# Reshaping a minibinder for a sigma-70 factor

Our target is an RNA polymerase sigma-70 factor from Bacteroidota.

Here is its sequence: MAENDQEALRVLYDHYSKRLFELAYAIVRSKEMAEEVVGDVFIQVWQKRKRIHTVENFSFYLYVMTRNSSRSYLRKYGQKKLLDLDELALPIYQIDASPEDLMISGEALQAINRAINELPPQCRMVFKLVKEDGLKYREVAELLHLSPKTVENQMGIALKKMHAALQIYRREQR

And here is our starting minibinder: MTRQEIIEELTVFYYLQFGGSEEAREFYNDLSNMSDEELLEFLKEEAKKYPPSFKDFLESFIEYIEEIIENE

Predicted structure:
């Protein structure tokens, strides 16, 4: 019985740990603190394991726990008490597919990746959570304390940025 | 924009939205087999299904295809 719960926790950790670390790191800007945040989240998951099946949206629940724990760590260091969406520390983004898989040149894919990495931090986080992590607009809005309209607008900005970058790239190739 | 460039960009955005290399490749092939008029109609129908921000994005491609057809 306990081995099934431990195996289930390990599977969850393997599946979510990278994405939760990236969210935590974006907020706390420290690898060591982000690792502690993710660890704390999974300790809480273990402690609540009998009630996990009652959670309506478990993946989103993990993101909320991670944000909350990250904010607690941020508060402890005294410089800033609130999540600042303009100061998020985001990893270098790369589309998880080859140029061949997407039927484009490697150079075009690089232009897209650069455009995503050049987005303002809030916009890039919104884009990542929606497109990479699969969160709904409402969920991203709740997670980041934004309106759903703001999330929609940020996605539009991101898509237009990528389009503009490809237009420039193609003009330079001609 | 050329037709080819439009299809490539739509394929990337399809992949980002739904994931899956096989699905993206099939999407690319489906679009590639359409006439310019069929592609135009496809994008007009797709634009109706999405929020304003994504709809505006697709409308840019609609304008590009309309220009291509006009110049044929």
């Amino acid at each position: 019985m306990a081995e099934n719960d431990q195996e289930a926790l390990r599977v969850l950790y393997d599946h979510y740990s990278k994405r939760l670390f990236e969210l935590a790191y974006a907020i706390v800007r420290s690898k060591e603190m982000a690792e502690e945040v993710v660890g704390d989240v999974f300790i809480q998951v273990w402690q609540k394991r009998k009630r996990i099946h009652t959670v309506e949206n478990f993946s989103f629940y993990l993101y909320v726990m991670t944000r909350n724990s990250s904010r607690s760590y941020l508060r402890k260091y005294g410089q800033k008490k609130l999540l600042d969406l303009d100061e998020l520390a985001l990893p270098i983004y790369q589309i998880d597919a080859s140029p061949e898989d997407l039927m484009i040149s490697g150079e075009a894919l690089q232009a897209i990746n650069r455009a995503i990495n050049e987005l303002p931090p809030q916009c890039r986080m919104v884009f990542k959570l929606v497109k990479e992590d699969g969160l709904k607009y409402r969920e991203v809005a709740e997670l980041l304390h934004l309106s759903p309209k703001t999330v929609e607008n940020q996605m539009g900005i991101a898509l237009k940025k990528m389009h503009a970058a490809l237009q420039i790239y193609r003009r330079e190739q001609r | 924009m050329t037709r080819q460039e439009i299809i490539e960009e739509l394929t990337v955005f399809y992949y980002l939205q739904f994931g899956g290399s096989e699905e993206a490749r099939e999407f690319y092939n489906d679009l590639s087999n359409m006439s310019d008029e069929e592609l135009l109609e496809f994008l007009k129908e797709e634009a109706k299904k999405y929020p304003p921000s994504f709809k505006d994005f697709l409308e840019s491609f609609i304008e590009y295809i309309e220009e291509i057809i006009e110049n044929e």

Every structure and every shift in binding is computed, and none has been checked by measurement.

## 1. Leu16Glu/Tyr64Lys

We begin with binder Leu16, which rests against target Ile95, Phe127 and Met162, and binder Tyr64, which hydrogen-bonds to target His163. Versus the starting design, our first baseline, this mutant is predicted to bind worse. It cannot be placed reliably, perhaps because burying a charge among greasy side chains is costly.

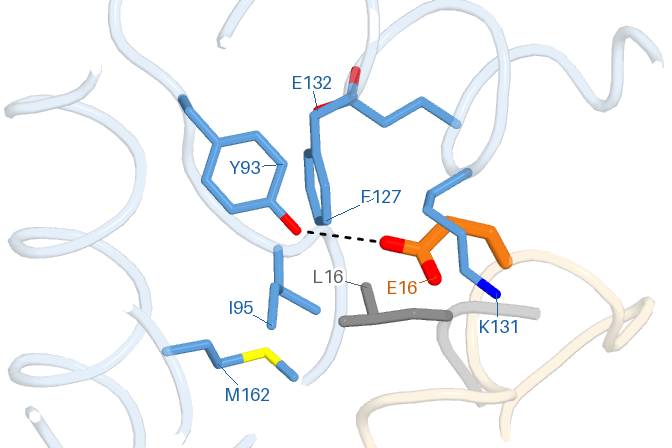
Leu16Glu, old side chain gray and new orange, with target residues including Ile95, Phe127 and Met162 in blue. Here and below, any dashes link polar atoms that lie close in one sampled model; the discussion ignores those that don't recur across predictions.

## 2. Val12Ile/Tyr15Trp

On the binder's first helix, Val12 touches target Leu102, Ile104 and Ile112, while Tyr15 touches target Ile95, Ala97 and Leu102. For this pair, the prediction is tighter binding, so it becomes our baseline. Ile12 keeps target Ile112, and Trp15 spans target Ile95, Leu102 and Lys131, with a backbone hydrogen bond to that lysine. Extra nonpolar surface may help at either position.

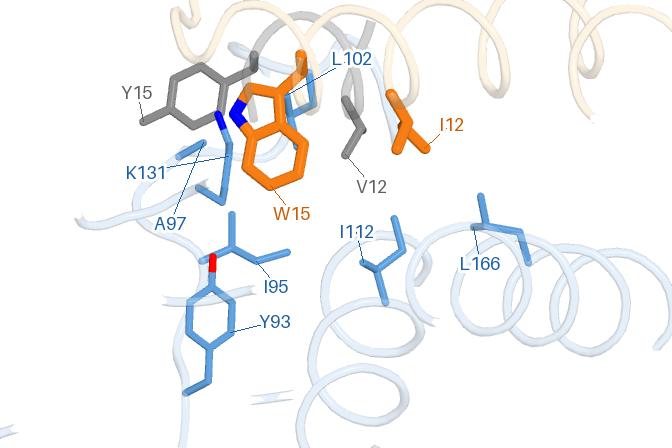
Val12Ile/Tyr15Trp near target Ile95, Leu102, Ile112 and Lys131.

## 3. Glu5Asp/Phe61Met

Binder Glu5 leans on target Arg170 and pairs with target Arg174; binder Phe61 touches target His163. With both changes in place, the binder is expected to bind better, and we keep them. Asp5 forms a salt bridge and a backbone hydrogen bond with Arg170, while Met61 only grazes His163. The shorter acid may fit better, though it isn't tested alone.

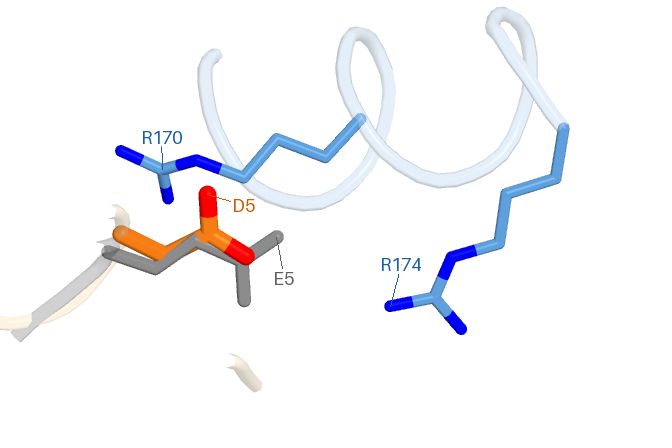
Glu5Asp beside target Arg170 and Arg174.

## 4. Ser21Lys/Pro51Val

Ser21, on the binder's second helix, touches target Asp101; Pro51, in a binder loop, touches target Glu152. Once these changes are made, the modelled grip is far looser than the baseline's. No dependable arrangement emerges, so contacts cannot tell us why. Evidently, putting a lysine near an acid guarantees nothing.

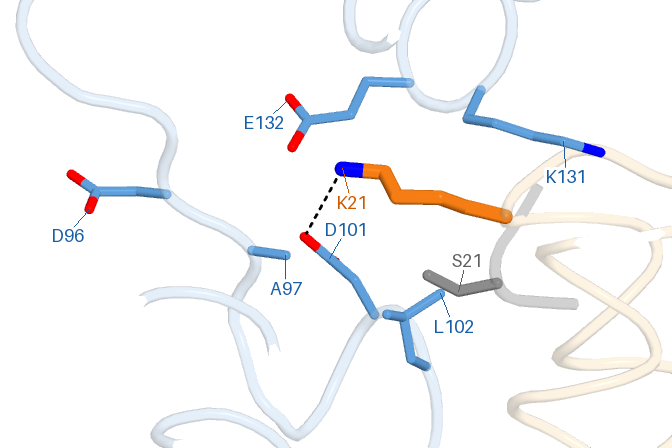
Ser21Lys with target Asp101, Lys131 and Glu132.

## 5. Leu16Val/Tyr28Phe/Phe54Glu/Phe57Ile

Binder Leu16, Phe54 and Phe57 converge on target Leu159, while binder Tyr28 meets target Met103. What these changes produce is weaker predicted binding. Those contacts survive, but Val16 and Glu54 both lose target Met155, and Glu54 also loses target Gly156. Replacing a ring with an acid on this nonpolar patch is a reasonable suspect.

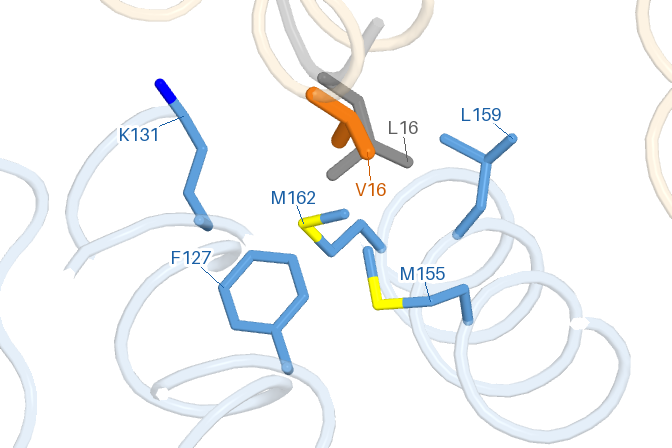
Leu16Val facing target Phe127, Met155, Leu159 and Met162.

## 6. Ala24Leu/Arg25Lys/Tyr28Phe/Phe57Leu

Binder Ala24 grazes target Asp101, which pairs with binder Arg25. Binder Tyr28 touches target Met103, and binder Phe57 covers target Leu159 and His163. Versus the baseline, this mutant is predicted to bind far worse. Without a trustworthy complex, we cannot distinguish crowding at position 24 from losing the ring at 57, or another cause.

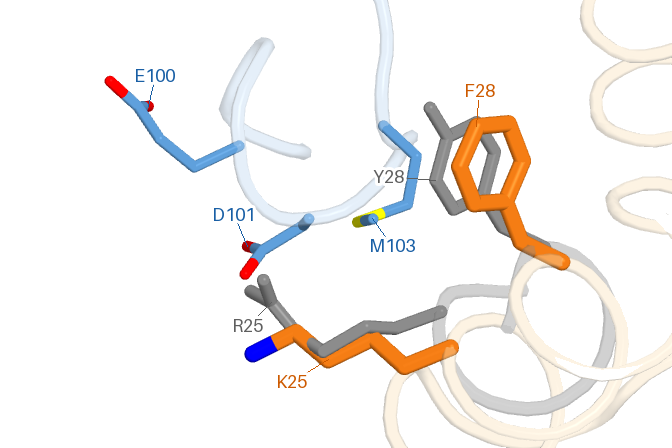
Arg25Lys/Tyr28Phe near target Glu100, Asp101 and Met103.

## 7. Glu8Gln/Arg25Lys

Now consider two salt bridges: binder Glu8 to target Arg170, and binder Arg25 to target Asp101. For this mutant, computed binding is about the same, so the baseline stays. Lys25 preserves its bridge, while Gln8 instead hydrogen-bonds to the backbone of target Met103, possibly offsetting the lost charge pair.

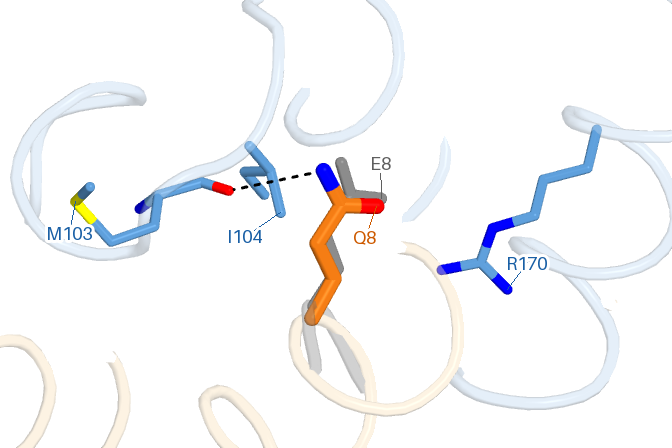
Glu8Gln with target Met103, Ile104 and Arg170.

## 8. Glu9Asp/Trp15Tyr/Leu16Arg/Phe54Gln

Binder Glu9 links target His163 and Arg170; binder Trp15, Leu16 and Phe54 cover the surface around target Phe127 and Leu159. With these changes in place, we expect far worse binding. The binder's placement is uncertain, but arginine and glutamine probably pay heavily for shedding water against such an oily surface.

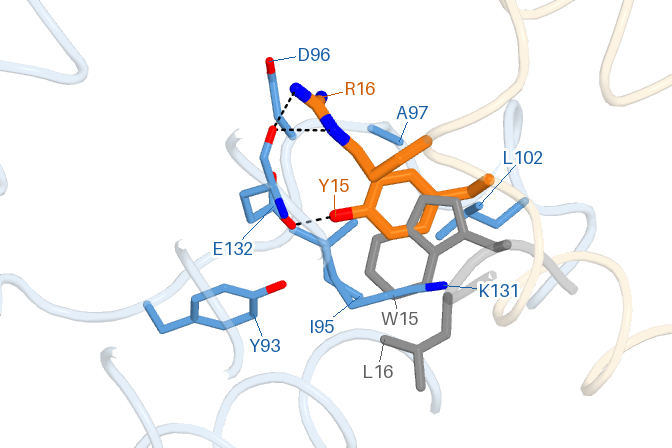
Trp15Tyr/Leu16Arg near target Ile95, Leu102 and Lys131.

## 9. Pro52Arg/Tyr64Phe

On the binder's fourth helix, Pro52 brushes target Lys149, and Tyr64 hydrogen-bonds to target Gln167. Once both are changed, the binder is predicted to grip more loosely. Neither new residue holds a lasting contact. Phenylalanine lacks tyrosine's hydroxyl, which may explain the loss, though proline could also matter for starting the helix.

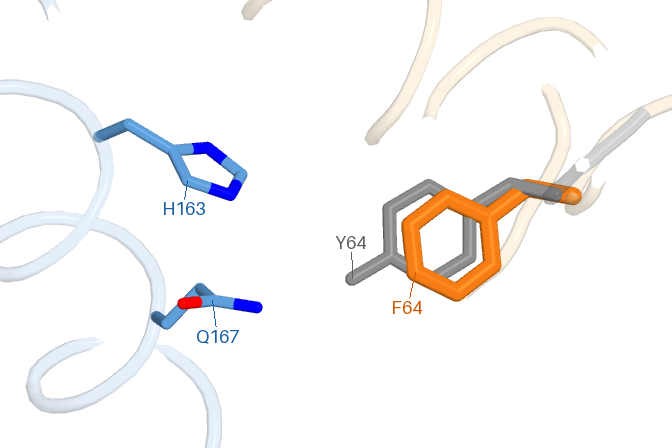
Tyr64Phe beside target His163 and Gln167.

## 10. Asp5Ser/Gly19Val/Ser21Met/Pro51His

Binder Asp5 pairs with target Arg170, while binder Gly19, Ser21 and Pro51 lie by target Lys131, Asp101 and Glu152, respectively. What this mutant produces is weaker computed binding. The binder shifts: Val19 makes a backbone hydrogen bond with Lys131, and Met21 reaches target Leu102 and Glu132, but Ser5 and His51 disengage. Losses around target Arg170 and His163 probably outweigh the gains.

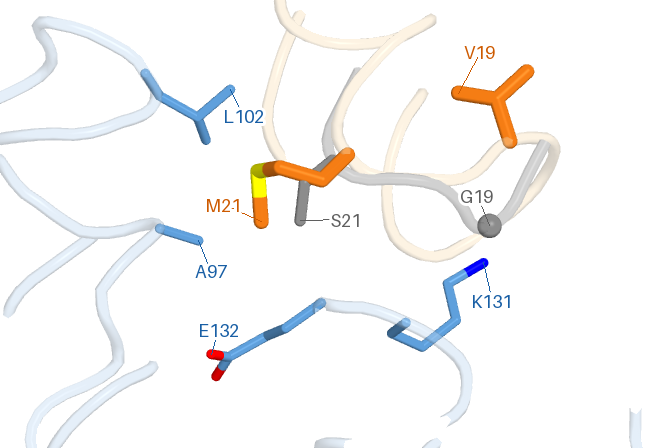
Gly19Val/Ser21Met near target Leu102, Lys131 and Glu132, with the old binder overlaid on the new pose.

## 11. Leu16Val/Asn29Phe

Binder Leu16 sits against target Phe127, Met155, Leu159 and Met162; Asn29, on the binder's second helix, has no stable partner. Versus the baseline, this mutant is predicted to bind better, and we carry it forward. Val16 merely skims its neighbors, while Phe29 settles onto target Met103. That added nonpolar contact may more than repay the smaller side chain.

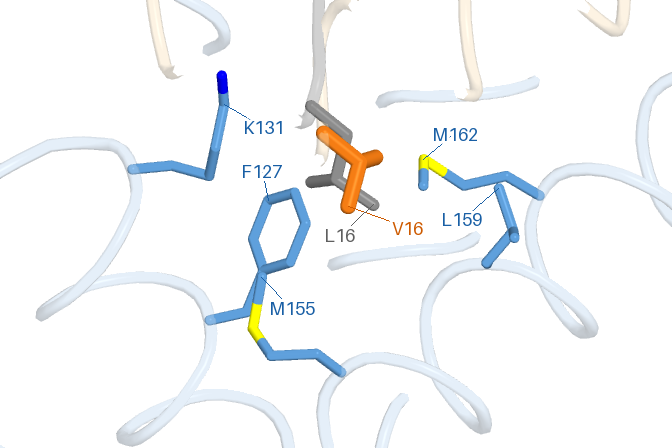
Leu16Val among target Phe127, Met155, Leu159 and Met162.

## 12. Glu9Asn/Trp15Tyr

Binder Glu9 forms a salt bridge with target Arg170, and binder Trp15 reaches target Phe127, among others. For this pair, the prediction is much looser binding. Neutral Asn9 offers Arg170 only a hydrogen bond, and the smaller Tyr15 loses Phe127. Either loss could matter.

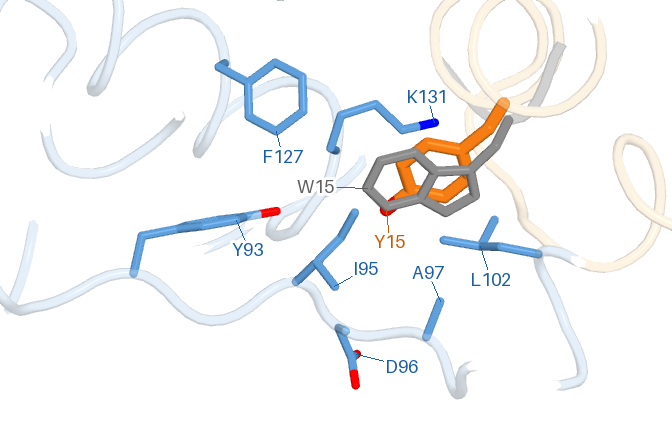
Trp15Tyr with target Ile95, Leu102, Phe127 and Lys131.

## 13. Trp15Asp/Phe57Ile

Binder Trp15 covers target Ile95, Leu102, Phe127 and Lys131; binder Phe57 covers target Leu159 and His163. With both rings replaced, the binder is expected to bind far worse. Asp15 gains a salt bridge to Lys131 but abandons Ile95 and Phe127, and Ile57 trades Leu159 for target Lys160. A charge pair apparently cannot replace that much packing.

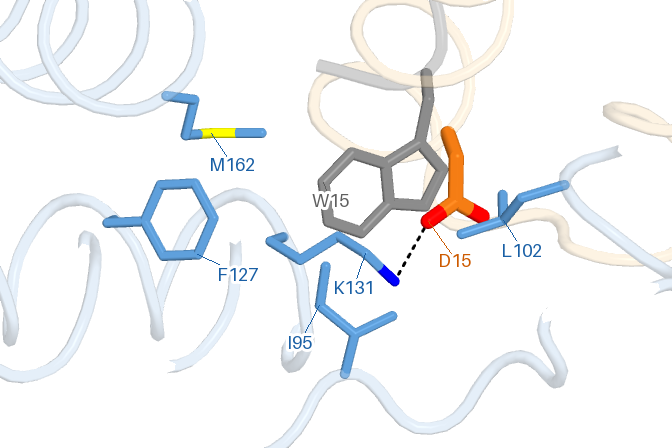
Trp15Asp near target Ile95, Phe127 and Lys131.

## 14. Glu9Asp/Ser21Ala/Arg25Lys/Pro51Gly

Binder Glu9 holds target His163 and Arg170, while binder Ser21, Arg25 and Pro51 touch target Asp101, Met103 and Glu152, respectively. Once these changes are made, the modelled grip tightens, giving us a new baseline. Asp9 keeps both polar links, Ala21 stays on Asp101, Lys25 pairs with target Glu100, and Gly51 makes a backbone hydrogen bond with Glu152. The added polar contacts may help, but we cannot credit any single change.

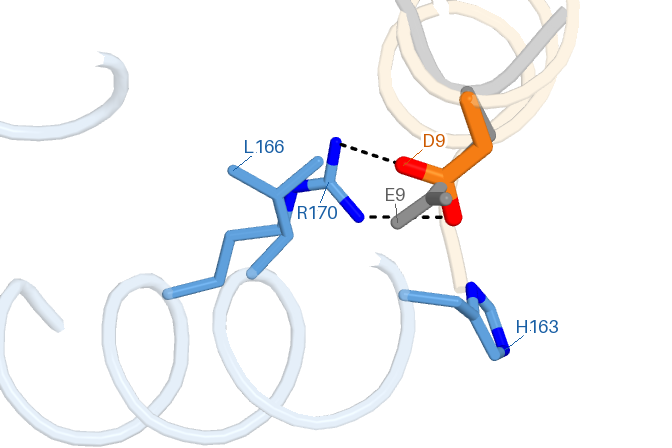
Glu9Asp beside target His163, Leu166 and Arg170.

## 15. Arg3Leu/Phe57Leu

Binder Arg3 makes no lasting target contact, whereas binder Phe57 lies across target Leu159 and His163. What this pair produces is weaker predicted binding. Leu3 remains unengaged, and Leu57 keeps only His163, suggesting that leucine fills this site less well than a ring.

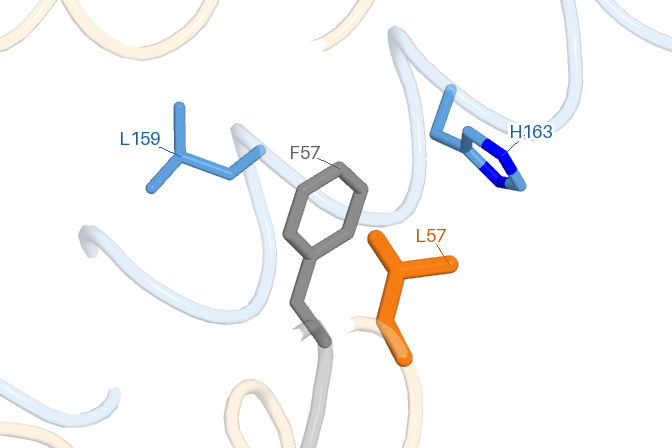
Phe57Leu facing target Leu159 and His163.

## 16. Asp5Glu/Val16Phe/Ala47Val/Asp56Glu

Binder Asp5 pairs with target Arg170 and Arg174, binder Val16 skims the patch around target Met162, and binder Ala47 and Asp56 have no steady partners. Versus the baseline, predicted binding is far worse. Yet Phe16 packs broadly and Glu56 pairs with target Lys160, while Val47 stays unengaged. Glu5, however, loses both salt bridges, and binder Trp15 loses target Phe127, perhaps crowded by Phe16.

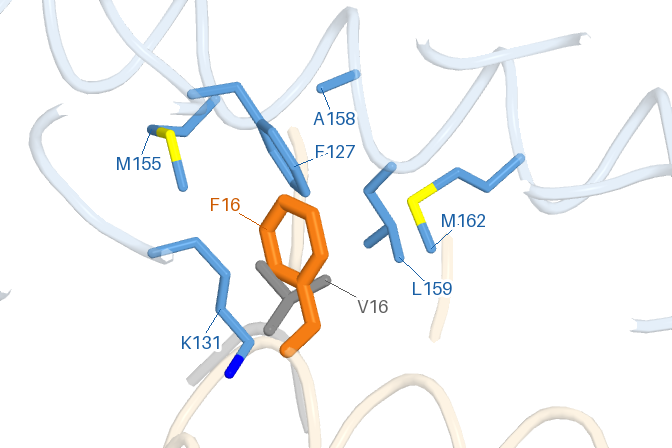
Val16Phe among target Phe127, Met155, Ala158, Leu159 and Met162.

## 17. Phe57Leu/Glu66Lys

Binder Phe57 rests on target Leu159 and His163, while binder Glu66 has no regular target partner. For these changes, the prediction is much looser binding. Leu57 keeps both neighbors and adds target Lys160, and Lys66 stays unengaged, so local contacts don't explain the drop. Elsewhere, binder Ile12 and Trp15 lose target Met162, which may contribute.

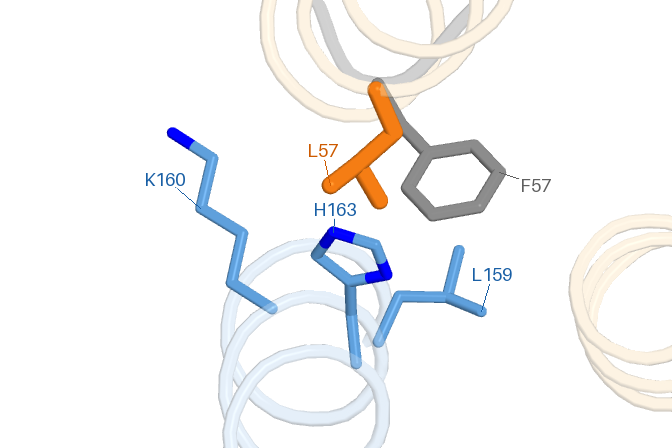
Phe57Leu with target Leu159, Lys160 and His163.

## What this target wants

Our best design is mutant 14, which also carries the changes from mutants 2, 3 and 11. Its interface is modelled with confidence, and it is predicted to bind far better than the starting design.

Here is its sequence: MTRQDIIEDLTIFYWVQFGGAEEAKEFYFDLSNMSDEELLEFLKEEAKKYGPSFKDFLESMIEYIEEIIENE

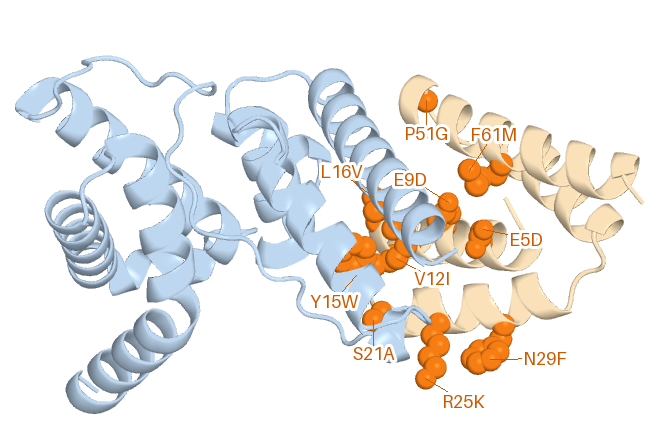
The final complex, target pale blue and binder pale orange, with side chains that differ from the start as orange spheres.

So what do the predictions favor? Because changes always come in groups, these lessons are inferences. First, they favor a nonpolar center: binder Ile12 and Trp15 against target Leu102 and Met162, a modest aliphatic residue at binder position 16, and binder Phe13, Phe54 and Phe57 around target Leu159. Rings at binder positions 28 and 29 cover target Met103.

Second, they favor a matching polar rim. Short acids at binder positions 5 and 9 meet target Arg170, binder Lys25 meets target Glu100, and binder Gly51 and Tyr64 hydrogen-bond to target Glu152 and Gln167, respectively.

Finally, they argue against shrinking binder Trp15, putting a charge or a large ring at position 16, making position 54 polar, or neutralizing the acids at 5 and 9. And they favor keeping binder Phe57: every mutant that replaces it is predicted to bind worse.